Designing a minibinder against a PemK/MazF family toxin

The target is a bacterial type II toxin-antitoxin system toxin of the PemK/MazF family.

Target sequence: MITFNKGDVILIPFPFTDLSATKQRPAVIISSDQFNNNHKDIIVMAITSQVPSQIPEDEYLLSSADMKTSGLPRKSVIKLGKVVTMNQSLIIKKLGKIPNNTVTSILNQFNVSIVRHQPVP

Starting binder: KRVVALELKSLKRIRREDGTEVIEQTLIVVKEDGSRRRVFLELPADIAGEDDPRAFLEAFLKLVGMS

The predicted pose of the binder on its target:
């Protein structure tokens, strides 16, 4: 029995942009451990190695420290604007984990840059 | 840049073969400088039943431990 936790970097099937695809894509679990234990589903954000020259507000560049524990083979960004719910049974494998404080930073950036409507002094 | 608008581009309720039911919203986030970014969210239907894009995003923040 393998348990999956918030911050885990996992490999998932990639059908949500190409219905015929058998591609695999990395993602990070952002749903809480309580959610993951009480549901058959998890909530994830997509990861890509297609790193733009300038990082937009809806992407988060993983630092060298983040990468060391992540299991990702190449420099990568988290796509904050690509949030997917999926059944845990569909997880192909765990690649690694990013630090808990990095997950917090990702969610704070999501809140500030996508959700919150605040004046900037 | 600050968010000045959220535009709902599509909303779908999806029932998958494994019994999972999700609400999928595709949103356009409009920034004060006029730039636009696409945001795609699929949330569990029993938790995020709101059609309003802002309410949908707030439900997401609650699910992931942000309030």
């Amino acid at each position: 029995m393998i348990t999956f936790n918030k911050g885990d970097v996992i490999l998932i099937p990639f059908p949500f942009t190409d219905l015929s695809a058998t591609k695999q894509r990395p993602a990070v679990i952002i749903s809480s451990d309580q959610f993951n234990n009480n549901h058959k589903d998890i909530i994830v954000m997509a990861i890509t190695s297609q790193v733009p020259s300038q990082i937009p507000e809806d992407e988060y560049l993983l630092s060298s420290a983040d990468m060391k524990t992540s299991g990702l083979p190449r420099k990568s960004v988290i796509k904050l604007g690509k949030v997917v719910t999926m059944n845990q049974s569909l997880i192909i494998k765990k690649l690694g984990k990013i630090p808990n404080n990095t997950v917090t930073s990702i969610l704070n950036q999501f809140n500030v840059s996508i959700v919150r409507h605040q004046p900037v002094p | 840049k600050r968010v000045v608008a959220l535009e709902l581009k599509s909303l779908k309720r999806i029932r998958r073969e494994d019994g999972t039911e999700v609400i999928e919203q595709t949103l356009i986030v409009v920034k004060e400088d006029g730039s636009r970014r696409r945001v795609f969210l699929e949330l569990p239907a029993d938790i995020a039943g709101e059609d309003d894009p802002r309410a949908f995003l707030e439900a997401f923040l609650k699910l992931v431990g942000m309030s």

All structures and binding effects described here are computed predictions, not measurements.

1. What happens when the binder takes R37N, L41F and M66Q together? The variant ranks far worse than the starting design, which remains the parent. In the parent, R37 and L41 on the third strand touch target D58 and V83, while M66 in the tail lies against target L107 and N108. The variant has no reliable binding pose. A lost charge, a bulkier strand residue or a more polar tail could each be responsible.

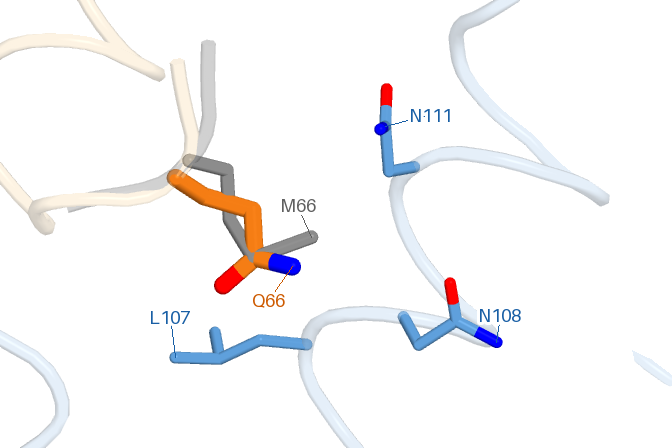
M66Q near target L107, N108 and N111, with the old side chain in gray, the new one in orange and target residues in blue. The close-ups each come from a single predicted structure, whose polar contacts are dashed; the text follows the consensus of the predictions, so the two can differ.

2. How does I47L fare, in the loop after the binder's third strand? It ranks about the same, and the parent stays. Leucine rests against target F35 just as isoleucine does, suggesting that this aromatic ring accepts either hydrophobic shape.

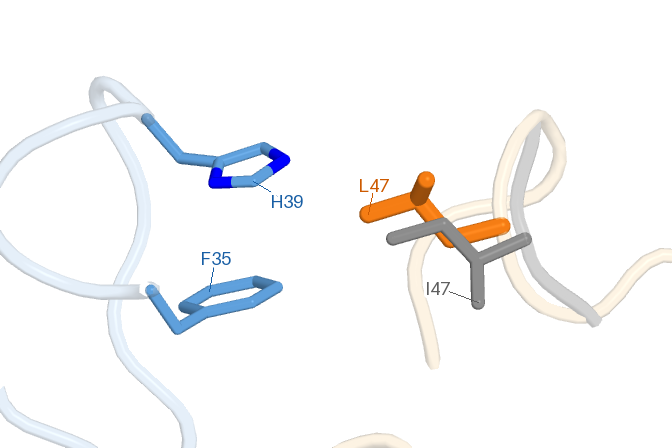
I47L beside target F35 and H39.

3. What about R16K and T20D, on the binder's first and second strands? The pair ranks worse and is dropped. Lysine keeps arginine's hydrogen bond to the backbone of target T85. Aspartate trades threonine's hydrogen bond with target D41 for a salt bridge to target K40, but also puts a negative charge close to D41. That repulsion may contribute, as may binder K31 losing its bonds to target E57 and S113.

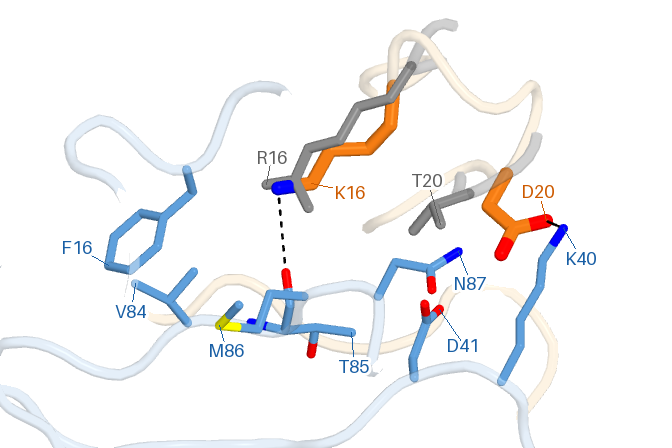
R16K and T20D among target residues including K40, D41 and T85.

4. What does L63Y do in the binder's helix? This variant ranks worse, so the parent is unchanged. Leucine touches target F35 and I43. Tyrosine keeps F35, loses I43 and gains backbone hydrogen bonding with target S32, while binder R2 loses touch with target Q118. With gains and losses on both sides, the contacts give no clear explanation.

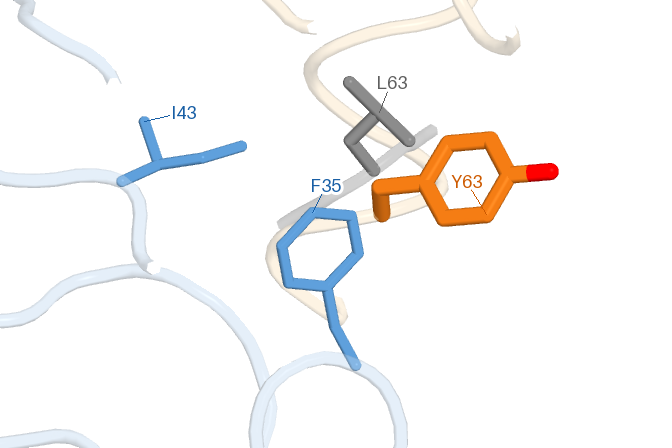
L63Y next to target F35 and I43.

5. Does V4W, on the binder's first strand, make a difference? The ranking is essentially unchanged, and the mutation is not kept. Valine only grazes target H117, whereas the larger tryptophan reaches V120 near the end of the target chain. Extra contact at this edge seems to be worth little.

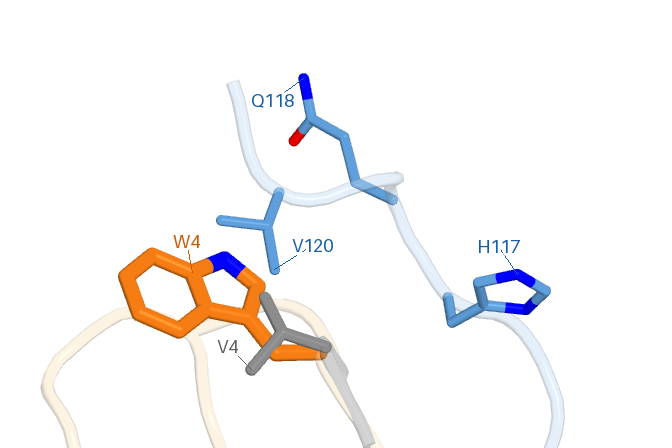
V4W with target H117, Q118 and V120.

6. How does the binder respond to K31Y, L61Y and V64S? It ranks far worse, and the parent stands. K31, on the second strand, normally forms a salt bridge with target E57 and a hydrogen bond to the S113 backbone. In the helix, L61 meets target F110, N111 and V115, and V64 meets I30 and L107. No dependable pose emerges for the variant. Putting hydroxyl groups on a largely hydrophobic face could be costly, but so could losing the lysine.

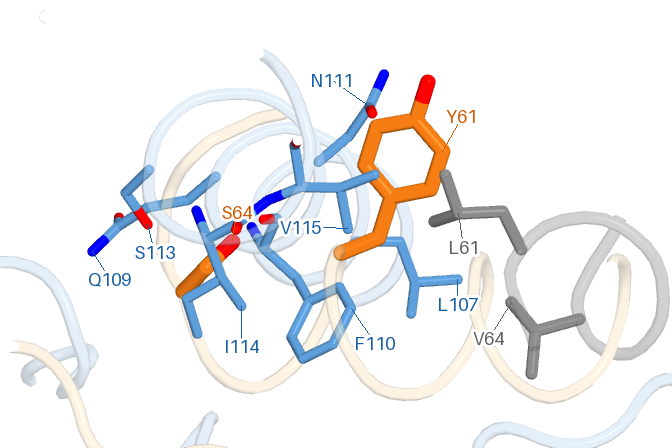
L61Y and V64S laid onto the parent's pose, near target L107, F110, N111 and V115.

7. What comes of pairing V4Y on the first strand with M66N in the tail? The result ranks far worse and is discarded. Tyrosine, like valine, only brushes target H117. Asparagine loses methionine's hold on target L107 and N108, and the binder shifts. Since position 4 tolerates tryptophan, the shorter, polar tail residue is the likelier cause, though it is not tested alone.

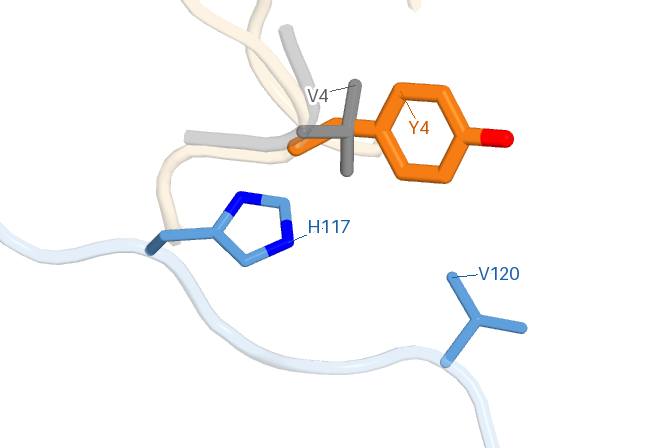
V4Y near target H117 and V120.

8. And R37N with L61H and S67W? This combination ranks far worse, leaving the parent in place. It removes the strand arginine beside target D58, puts a polar ring where the helix meets target F110, N111 and V115, and enlarges a terminal residue with no stable target contact. The binder finds no convincing pose. Both R37N and a change at L61 have appeared in earlier setbacks, but neither is isolated.

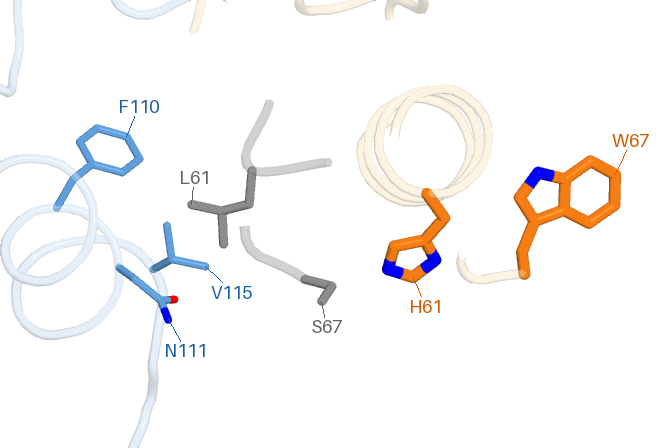
L61H and S67W laid onto the parent's pose, with target F110, N111 and V115.

9. What is the effect of E17P, in the loop between the binder's first two strands? It ranks better and becomes the new parent. Neither glutamate nor proline makes lasting contact with the target. Elsewhere, binder R2 gains a hydrogen bond to target Q118, and binder R37 a salt bridge to target D58. The benefit is presumably indirect: proline restricts the backbone and may steady the turn.

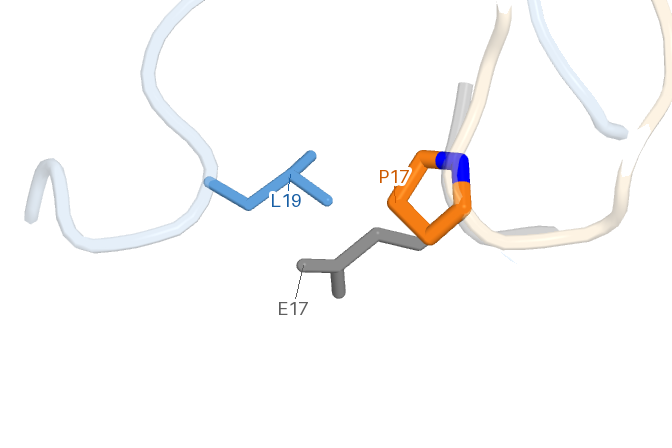
E17P with target L19.

10. Where do K1R, E24R and I47Q take the new parent? They rank far worse, and none is kept. The binder's first residue loses its backbone hydrogen bond to target E57, while position 24, on the second strand, still has no steady partner. Loop residue Q47 stays against target F35 and adds a hydrogen bond to H39, but binder R2 and V3 lose their bonds to target Q118. A loosened N-terminus may outweigh the new polar contact.

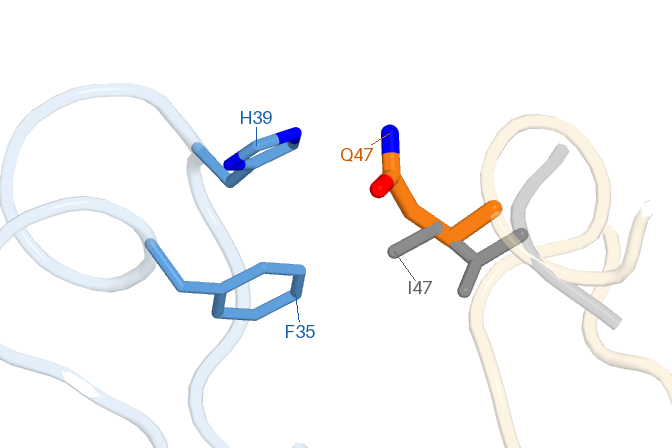
I47Q beside target F35 and H39.

11. What follows from the strand mutations R16M, F40A and L43Y? The variant ranks far worse and is set aside. In the parent, binder R16 bonds to target D41 and the T85 backbone. Binder F40 touches target F16 and K82 while pairing its backbone with G81 and V83, and binder L43 skims target I43 and T85. No trustworthy pose remains. Methionine cannot replace arginine's polar bonds, and alanine favors strands less than phenylalanine, so several causes are plausible.

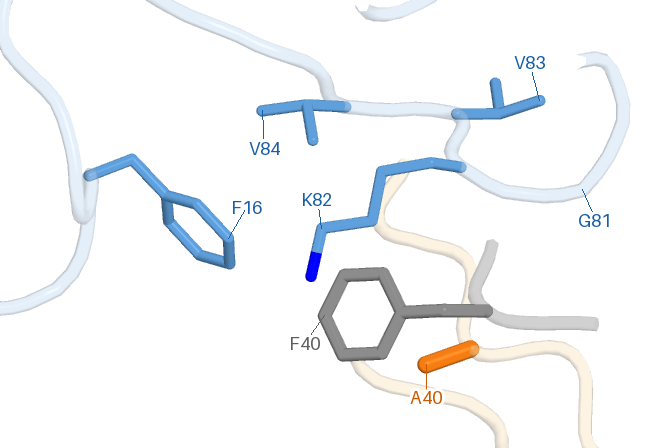
F40A laid onto the parent's pose, with target F16 and G81 through V84.

12. How do E24D, F40L and L63F perform together? They also rank far worse, so the parent carries on. Binder E24 has no regular target partner, F40 sits in the paired strand beside target F16 and K82, and L63 joins the helix to target F35 and I43. The substitutions look chemically mild, yet the variant has no well-defined pose, and the contacts cannot say which one matters.

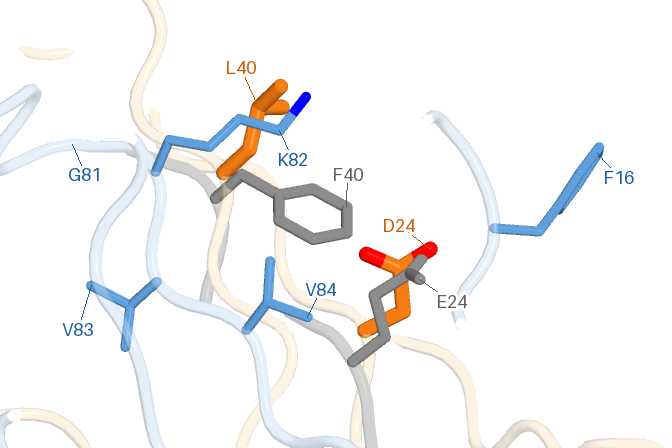
F40L and E24D, with target F16 and G81 through V84.

13. What if the binder carries V39L, I47D and F60I? The ranking is far worse, and all three are dropped. In the parent, strand residue V39 touches target G81 and I114, loop residue I47 touches F35, and helix residue F60 nestles among I30, V83 and F110. The variant's placement is unresolved. Aspartate is a poor partner for an aromatic face, and beta-branched isoleucine can be awkward in a helix, but these remain guesses.

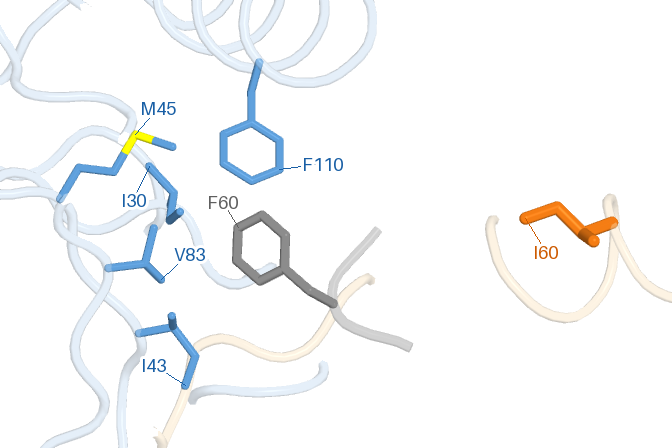
F60I laid onto the parent's pose, among target I30, I43, M45, V83 and F110.

14. What happens with L41I on the third strand and L63Y in the helix? The pair ranks better and becomes the parent. Isoleucine keeps leucine's contact with target V83, and tyrosine again touches target F35 and hydrogen bonds through its backbone to S32. Binder V29 now reaches target I114, and binder P44 reaches target D41. L63Y alone ranks worse in variant 4, which points toward L41I, whose branching suits a strand. That earlier variant lacks P17, however, so the credit is uncertain.

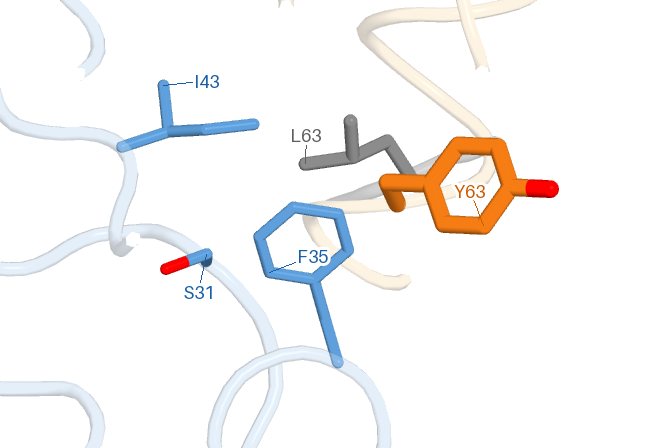
L63Y with target S31, F35 and I43.

15. How do the strand mutations V22I and I41S compare with this parent? They rank far worse and are not retained. In the parent, binder V22 leans on target T85 and binder I41 on target V83. The variant yields no credible pose. V22I adds just a methylene, whereas I41S replaces a hydrophobic side chain with a small polar one, making it the more likely culprit.

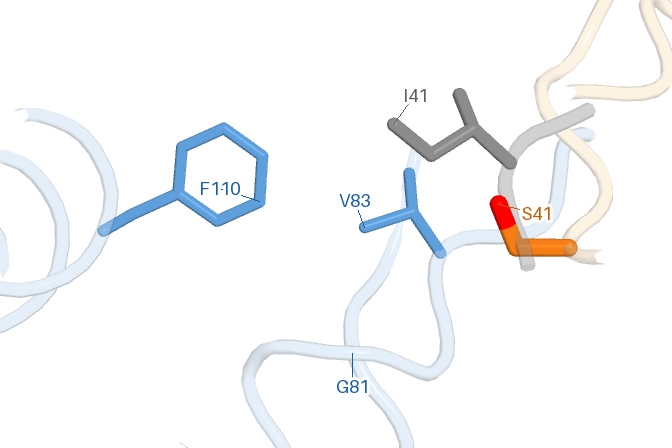
I41S laid onto the parent's pose, near target G81, V83 and F110.

16. What does V29L do on the binder's second strand? It ranks worse, and valine stays. Although larger, leucine makes only glancing contact with target I114, where valine sits snugly. Binder V3 and V39 also lose I114, and binder K31 loses its bond to the target S113 backbone. Leucine's shape probably disturbs the whole cluster around I114.

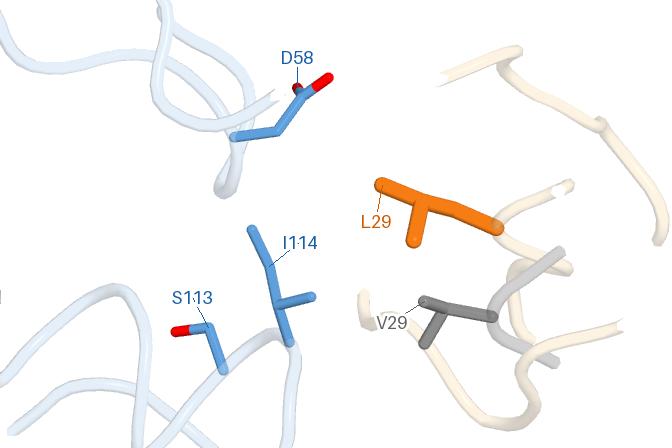
V29L near target D58, S113 and I114.

17. What about R16H and I41L in the strands, with R54T in the helix? This variant ranks far worse, and the parent holds. The binder adopts a different pose. Histidine loses arginine's bonds to target D41 and T85, and position 41 leaves target V83 to graze P119. Position 54 gives up the target's V115 backbone and H117 for a hydrogen bond to K6. Leucine 41 is compatible with the original pose in earlier parents, so the lost arginines are the stronger suspects.

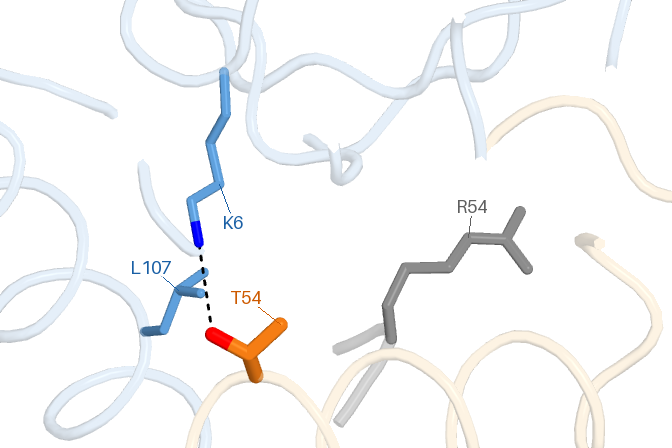
R54T with target K6 and L107, the old binder laid onto the new pose.

18. How do K31Y and F40E play out, on the second and third strands? The combination ranks worse and is left behind. Tyrosine contacts target P56 and D58 but gives up lysine's bonds to E57 and S113. Glutamate preserves the backbone pairing with target G81 and V83 and turns a simple contact with K82 into a salt bridge. That gain may be outweighed by losing the lysine, along with binder R16's salt bridge to target D41.

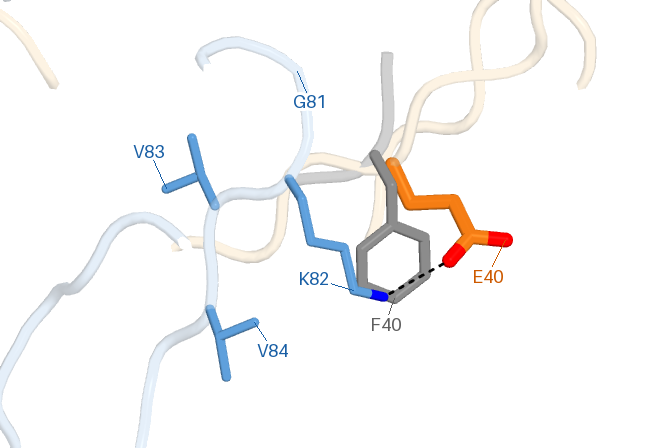
F40E alongside target G81, K82, V83 and V84.

19. What happens when F40E comes with F60L and Y63L in the helix? The variant ranks better and takes over as parent. Binder E40 again forms the salt bridge with target K82, this time with K31 in place. L60 keeps target I43, V83 and F110 but loses I30. L63 retains the F35 contact and the S32 backbone bonding, so neither requires tyrosine. The charge pairing is a plausible contributor, though the three mutations cannot be credited separately.

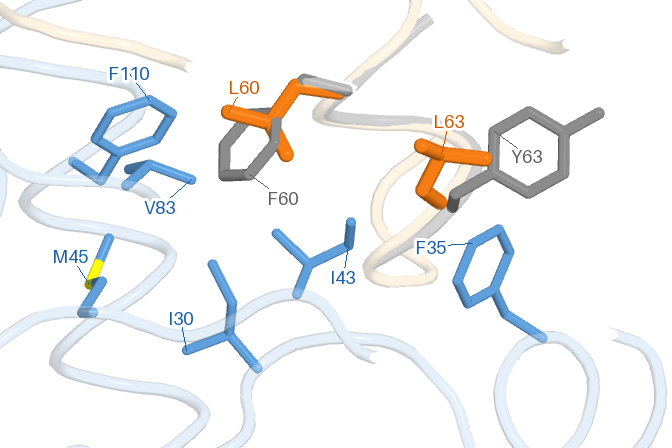
F60L and Y63L among target I30, F35, I43, M45, V83 and F110.

This last variant is the best overall. It differs from the start by E17P, F40E, L41I and F60L, ranks far better, and has a confidently predicted interface.

Final binder: KRVVALELKSLKRIRRPDGTEVIEQTLIVVKEDGSRRRVEIELPADIAGEDDPRAFLEALLKLVGMS

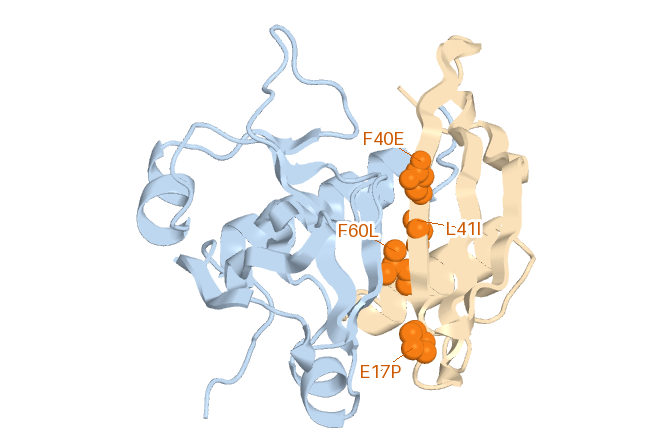
The final complex, with the target in pale blue, the binder in pale orange and side chains that differ from the start as orange spheres.

For this target, the predictions favor a binder strand whose backbone, at positions 40 and 42, pairs with target G81 and V83. Hydrophobic side chains surround that pairing, with binder I41 against target V83 and F110, and compact valines at 3, 29 and 39 around target I114. Binder L57, L60, L61, L63 and V64 cover the surface formed by target I30, F35, I43, L107, F110 and V115. Methionine at 66 extends this cover, and either isoleucine or leucine at 47 suits target F35.

Around the edges, the best-ranked design matches charges: binder R16 with target D41, binder K31 with target E57, and binder E40 with target K82. Binder R54 reaches the target's V115 backbone, and proline is favored in the turn at 17.

The predictions argue against leucine at 29 and show no gain from extra bulk at 4. More tentatively, because the evidence comes from combined mutations, they disfavor polar residues at binder positions 41, 47, 61, 64 and 66, a negative charge beside target D41, and removing the positive charges at 16, 31, 37 and 54.